Student: The target is a Kocuria protein containing a cro/C1-type helix-turn-helix domain, and the binder is a nanobody, numbered sequentially along its chain.

Target: MAERARLFALNLRAAAGSRTLRELGALTGVDHTALSRILDGHVWPDGYTIARLEVRLGVSLWPPYEE

Starting nanobody: QVQLVESGGGPVEAGGSLRLSCAASGRTSSIIFMAWFRQAPGKEREFLSVLHWSSGVSSIADSVKGRFTMSRDPAKITVYLQMNGLKPEDTAVYYCAAIRSGGLTPLFTPSGYDDWGQGTQVTVSS

This is the structural model for those sequences.
């Protein structure tokens, strides 16, 4: 349940590196308050938010659905 | 395997426009991202744009932002690169590429990509 959100947050934190929340927000176009909640593992972002994070950071953050 | 076929390249005068197409076939349901790269003679492949297939969300490299845009047509399983304001410096072979695997895969470098097209030549004359 909450494990999915926490695993995503770990991937996002790895991709973000040493950037601050405000720097990450500026890069991705996702509000830094929303990023804080995602990184804390409290919020599962919608598919558009995930895609924006990925294409702006230049790294995939989530495995595809298996068939 | 996914097969990618680029088209729409050719000669064009400086200031002109071209729209490149890349049609995908084969196991296309496995595509997660599609991207455009280009390679000028003697240079490494340069990232231009990436698109997340299921959402259509895309990103454009800063070097071509404002001139190039990427889009998709899900019915034709095709991505496009619209190139406006073309310059002689844009002369290159343009490649389409796809990512089928997830999990911390780099999107801005060629090493992250599973499938590549043969490329289409764009030549911009002054």
């Amino acid at each position: 349940m909450a494990e999915r959100a926490r695993l995503f947050a770990l991937n996002l934190r790895a991709a973000a590196g040493s950037r601050t929340l405000r720097e990450l927000g500026a890069l991705t176009g996702v509000d830094h308050t929303a990023l804080s909640r995602i990184l804390d593992g409290h919020v599962w972002p919608d598919g558009y938010t995930i895609a924006r994070l990925e294409v702006r950071l230049g790294v995939s953050l989530w495995p595809p659905y298996e068939e | 395997q996914v097969q990618l076929v680029e088209s729409g390249g050719g000669p064009v005068e400086a200031g002109g426009s071209l729209r490149l197409s890349c049609a995908a076939s084969g196991r296309t349901s496995s595509i997660i991202f599609m991207a455009w790269f280009r390679q000028a003679p003697g240079k490494e492949r340069e990232f231009l744009s990436v698109l997340h297939w299921s959402s259509g969300v895309s990103s454009i490299a800063d070097s071509v932002k404002g001139r190039f845009t990427m889009s998709r047509d899900p019915a034709k399983i095709t991505v496009y690169l619209q190139m406006n304001g073309l310059k002689p410096e844009d002369t290159a072979v343009y490649y389409c590429a796809a990512i089928r695997s997830g999990g911390l895969t780099p999107l801005f470098t060629p090493s992250g990509y599973d499938d590549w097209g043969q490329g289409t030549q764009v030549t911009v004359s002054s």

Where is the site?

Tutor: It centres on the target's helix from G47 to L57 and the loop that follows, out to Y65. All the structures and effects we discuss are computed, and real binding may differ.

Student: The first step is F33Y, in CDR1. The binder's F33 rests against target E54, V55 and S60. Good or bad for binding?

Tutor: Bad, the prediction says. Tyrosine gains a hydrogen bond to E54 but loses contact with V55, so the hydroxyl may not repay the lost nonpolar packing.

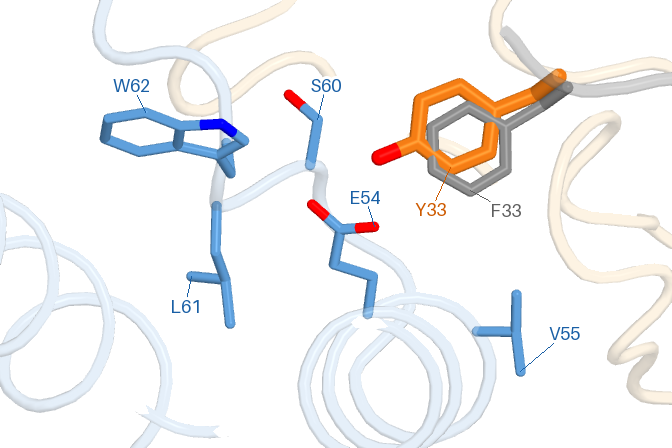
F33Y beside target E54, V55 and S60, with the old side chain gray, the new one orange and target residues blue. In every panel, a dashed line is a polar contact in that particular model; the discussion ignores those that don't recur across predictions.

Student: In CDR3, L107 lies against target E54, G58 and V59, with a backbone hydrogen bond to G58. Would L107F help or hurt?

Tutor: It is predicted to hurt badly. No reliable pose emerges, so there are no contacts to read. The ring may be too bulky here.

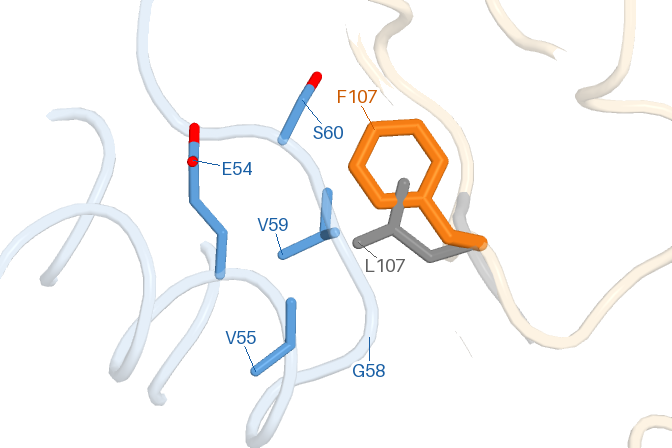
L107F laid onto the earlier pose, near target E54, G58 and V59.

Student: What would you expect from L107Y, replacing that same leucine?

Tutor: Expect much weaker binding, again with no dependable pose. Adding a hydroxyl presumably does nothing to make a ring fit.

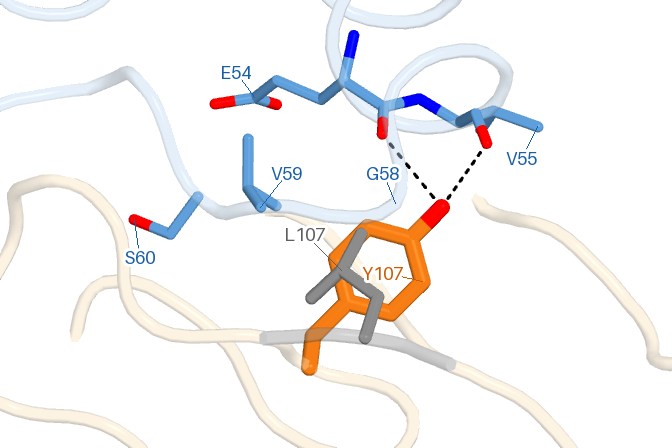
L107Y near target E54, G58 and V59.

Student: The binder's T105 hydrogen-bonds through its backbone to target S60. Does T105V make a stronger or weaker binder?

Tutor: Neither; the modelled binding is comparable. Valine keeps those bonds, which suggests the threonine hydroxyl adds little.

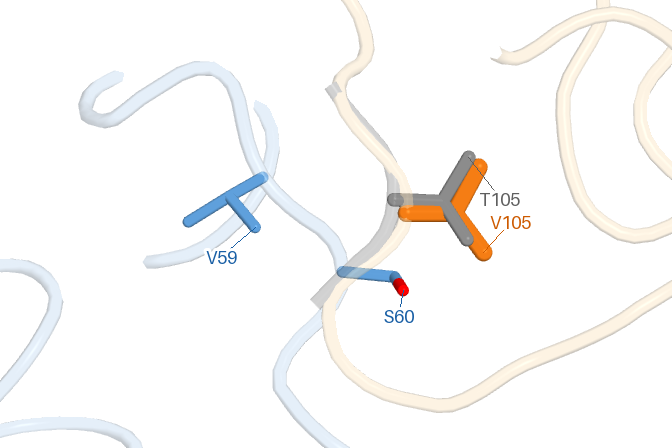
T105V beside target V59 and S60.

Student: In CDR2, V57 touches target Y48, A51 and R52. Is V57L good or bad?

Tutor: Neither, as computed. Leucine meets the same three residues, so its extra carbon seems to find nothing new. The baseline keeps valine.

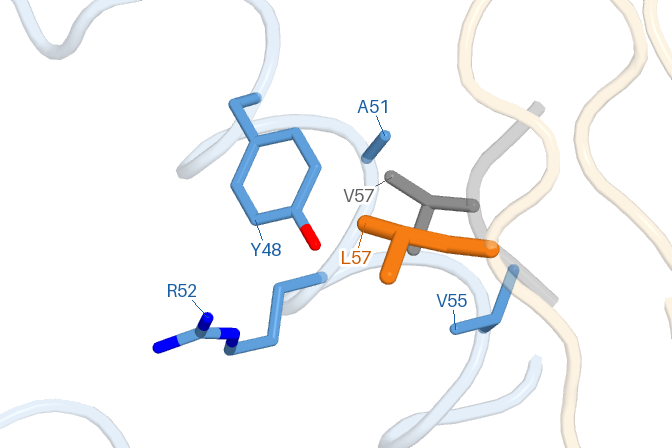
V57L against target Y48, A51 and R52.

Student: Back to the binder's L107, lying on target E54, G58 and V59. Would L107K help or hurt?

Tutor: Hurt severely, in the prediction, with the binder's placement left uncertain. Lysine could in principle pair with E54, but it probably cannot replace leucine's compact, nonpolar packing.

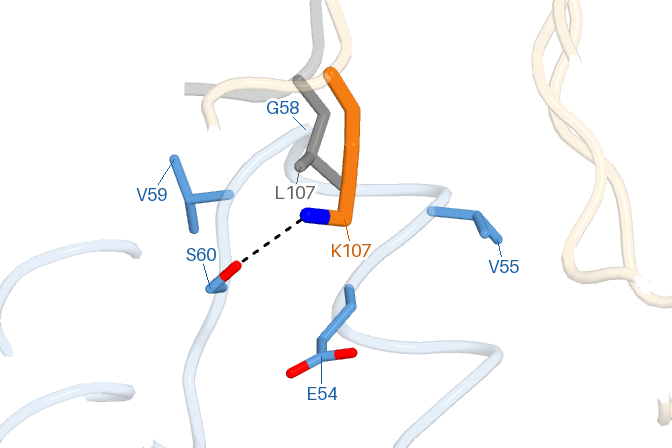
L107K near target E54, G58 and V59.

Student: And what would you expect from the opposite charge there, L107E?

Tutor: Expect far weaker binding, with no trustworthy pose. Repulsion from target E54 may contribute, but since both charges and both rings fare poorly, leucine's shape and greasiness together look important.

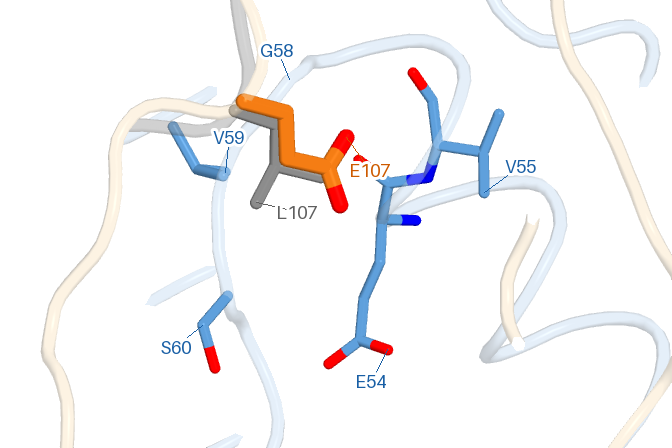
L107E near target E54, G58 and V59.

Student: The binder's S59, in CDR2, touches target V55. Stronger or weaker with S59V?

Tutor: About the same, by prediction. The new valine still touches V55, and being more hydrophobic apparently earns nothing.

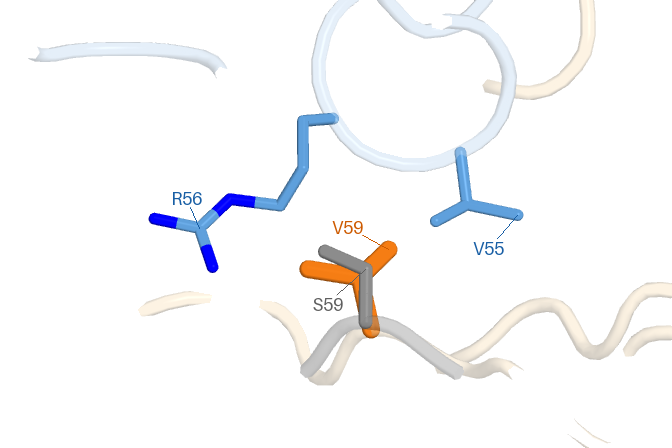
S59V beside target V55 and R56.

Student: In CDR3, L104 contacts target N11 and V59, and its backbone hydrogen-bonds to target S60. Good or bad: L104I?

Tutor: Bad for predicted binding. Isoleucine keeps only the N11 contact, losing V59 and the bonds to S60. It branches right next to the backbone, which may keep the loop from lying against the target.

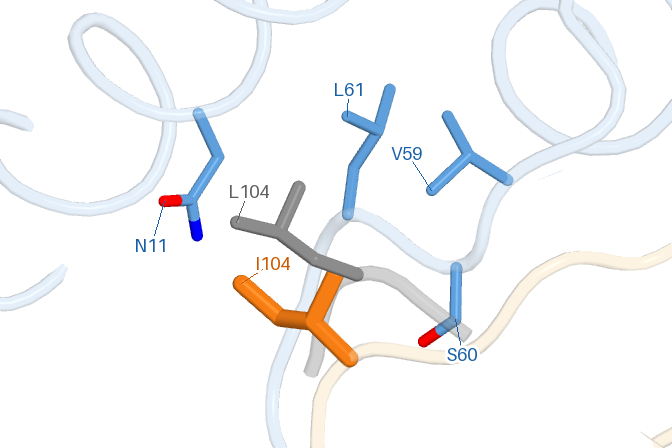
L104I near target N11, V59 and S60.

Student: The binder's H52, in CDR2, sits against target A51. Would H52L help or hurt?

Tutor: The model has it hurting greatly, and cannot place the binder with confidence. Target E54 is close by, so a purely nonpolar side chain may be a poor neighbour.

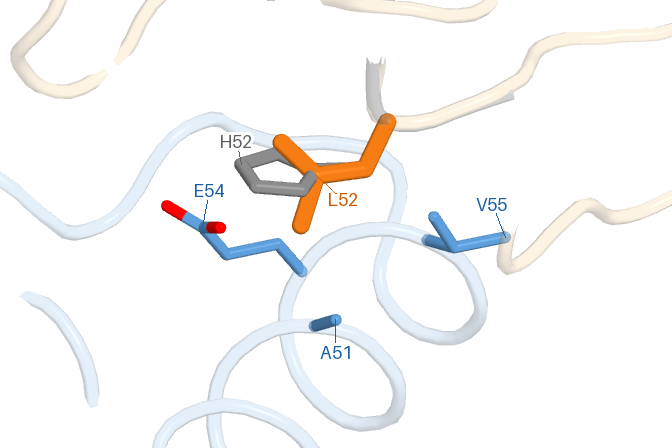
H52L near target A51, E54 and V55.

Student: What would you expect from S59R, replacing the binder serine that touches target V55?

Tutor: Expect roughly unchanged binding. Arginine keeps that contact and hydrogen-bonds to the backbone of target R56. Elsewhere, target V55 gains binder V57 as a partner but loses F33, and binder G103 forms a backbone bond with target P63. These shifts bring no net gain, so the baseline is still the starting design.

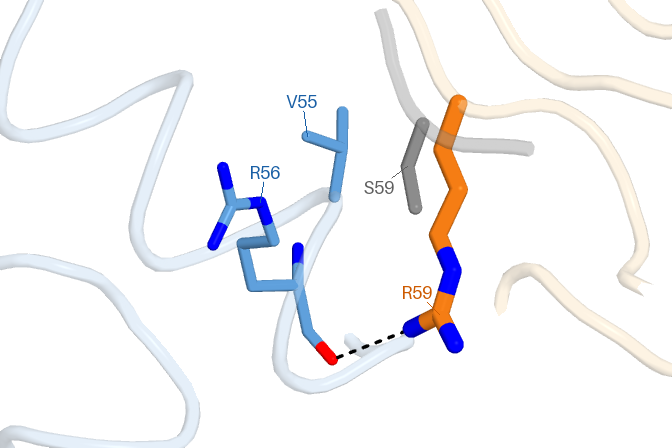
S59R beside target V55 and R56.

Student: The binder's V50, in CDR2, also presses on target V55. Is the binder stronger or weaker after V50A?

Tutor: Much weaker, the prediction indicates, and no convincing pose remains. Removing two methyl groups probably leaves a gap beside V55.

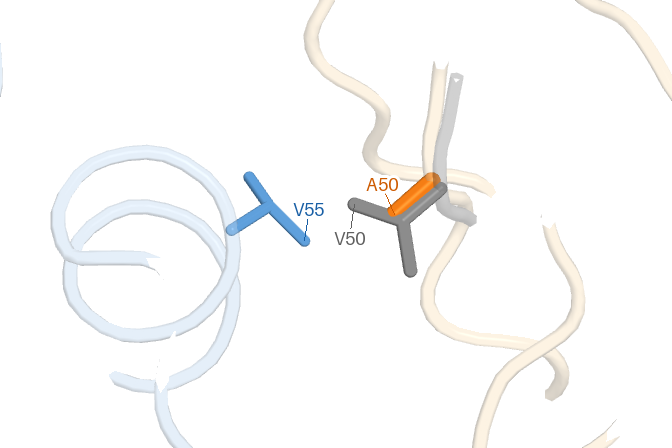
V50A next to target V55.

Student: The binder's own residue 55, a CDR2 serine, only grazes target Y48 and A51. Good or bad: S55Q?

Tutor: Good, as modelled, and this mutation joins the baseline. Glutamine settles against target G47, Y48 and A51. Its extra length likely lets it cover a stretch of helix that serine hardly reaches.

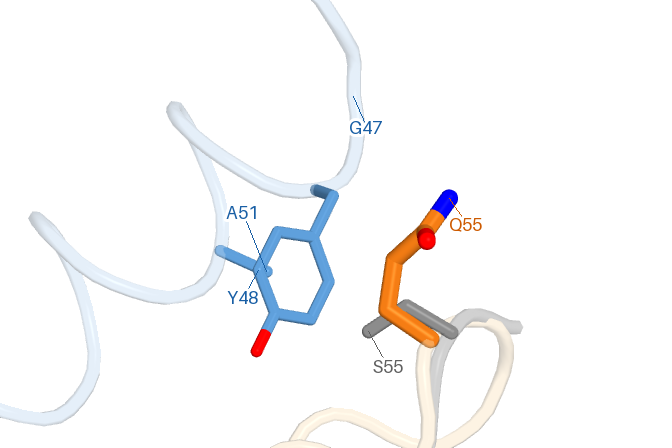
S55Q against target G47, Y48 and A51.

Student: On that baseline, would F33E help or hurt? The binder's phenylalanine lies on target E54, V55 and S60.

Tutor: It is predicted to hurt a great deal. The binder adopts a different pose, where the glutamate forms a salt bridge with target R56 and the ring's contacts are gone. As with tyrosine, a polar bond seems a poor exchange for phenylalanine's packing.

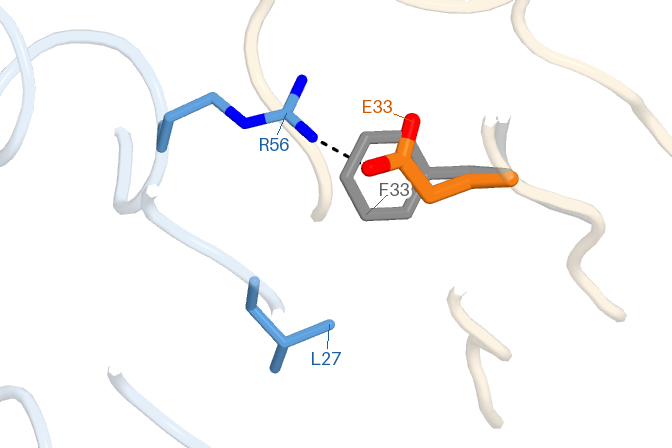
F33E with the two binders superimposed, showing target L27 and R56.

Student: What would you expect from H52K, replacing the binder histidine that rests on target A51?

Tutor: Expect stronger binding, probably, so the baseline takes this mutation too. Lysine keeps the A51 contact, lies along target E54 and forms a salt bridge with it, and hydrogen-bonds to the backbone of target W62. Binder I32 also picks up target P63. A long chain with a positive tip plausibly suits this acidic spot, where leucine offers no polar partner.

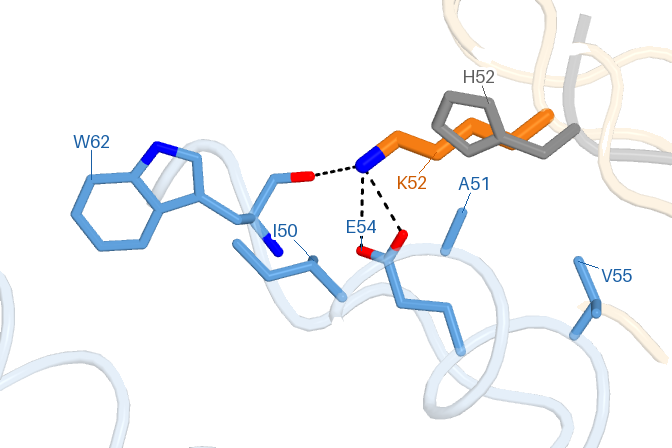
H52K among target A51, E54 and W62.

Student: The binder's L104 touches target N11 and V59 and bonds through its backbone to target S60. Stronger or weaker with L104G?

Tutor: Stronger in the prediction, and it is carried forward. Glycine gives up the side-chain contacts but keeps the bonds to S60. Binder I32 and G103 also lose their contacts with target P63, and binder K52 its bond to target W62, so the contacts don't explain the gain. Perhaps glycine lets the loop pair with S60 under less strain, whereas isoleucine disrupts that pairing.

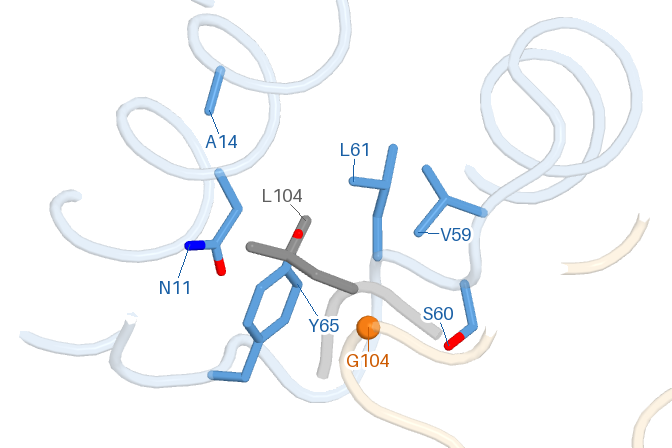
L104G near target N11, V59 and S60.

Student: Which design comes out best overall?

Tutor: The one carrying S55Q, H52K and L104G. It has a confidently modelled interface and is predicted to bind far better than the start.

Its sequence: QVQLVESGGGPVEAGGSLRLSCAASGRTSSIIFMAWFRQAPGKEREFLSVLKWSQGVSSIADSVKGRFTMSRDPAKITVYLQMNGLKPEDTAVYYCAAIRSGGGTPLFTPSGYDDWGQGTQVTVSS

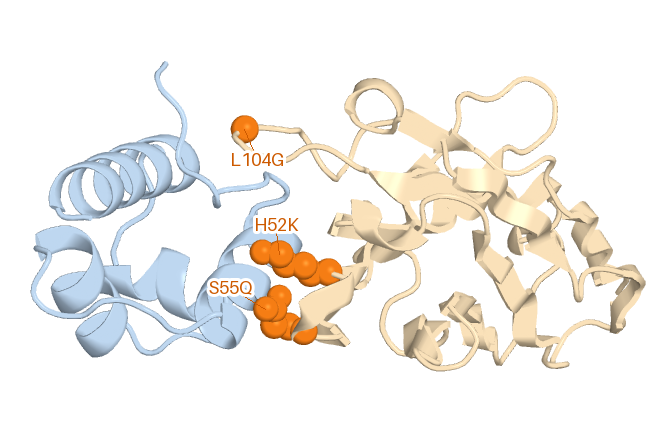
The final complex, with the target pale blue, the binder pale orange and the side chains that differ from the start as orange spheres.

Student: So what does this target want from a binder?

Tutor: The predictions favor close nonpolar packing around target E54, V55 and the G58 turn, supplied by the binder's F33, V50 and L107. Binder F108 lies alongside, though no step tests it. They also favor a CDR3 backbone, from 103 to 105, that hydrogen-bonds to target S60, with glycine the best residue tried at 104.

Along the target helix, they favor lysine at binder position 52 to pair with E54, and glutamine at binder position 55 to reach G47, Y48 and A51. Binder positions 57, 59 and 105 tolerate the mutations tried but gain nothing from them.

They argue against rings or charges at binder position 107, tyrosine or glutamate at 33, shrinking 50, leucine at 52 and isoleucine at 104. A new hydrogen bond or salt bridge is not enough when it costs the central packing.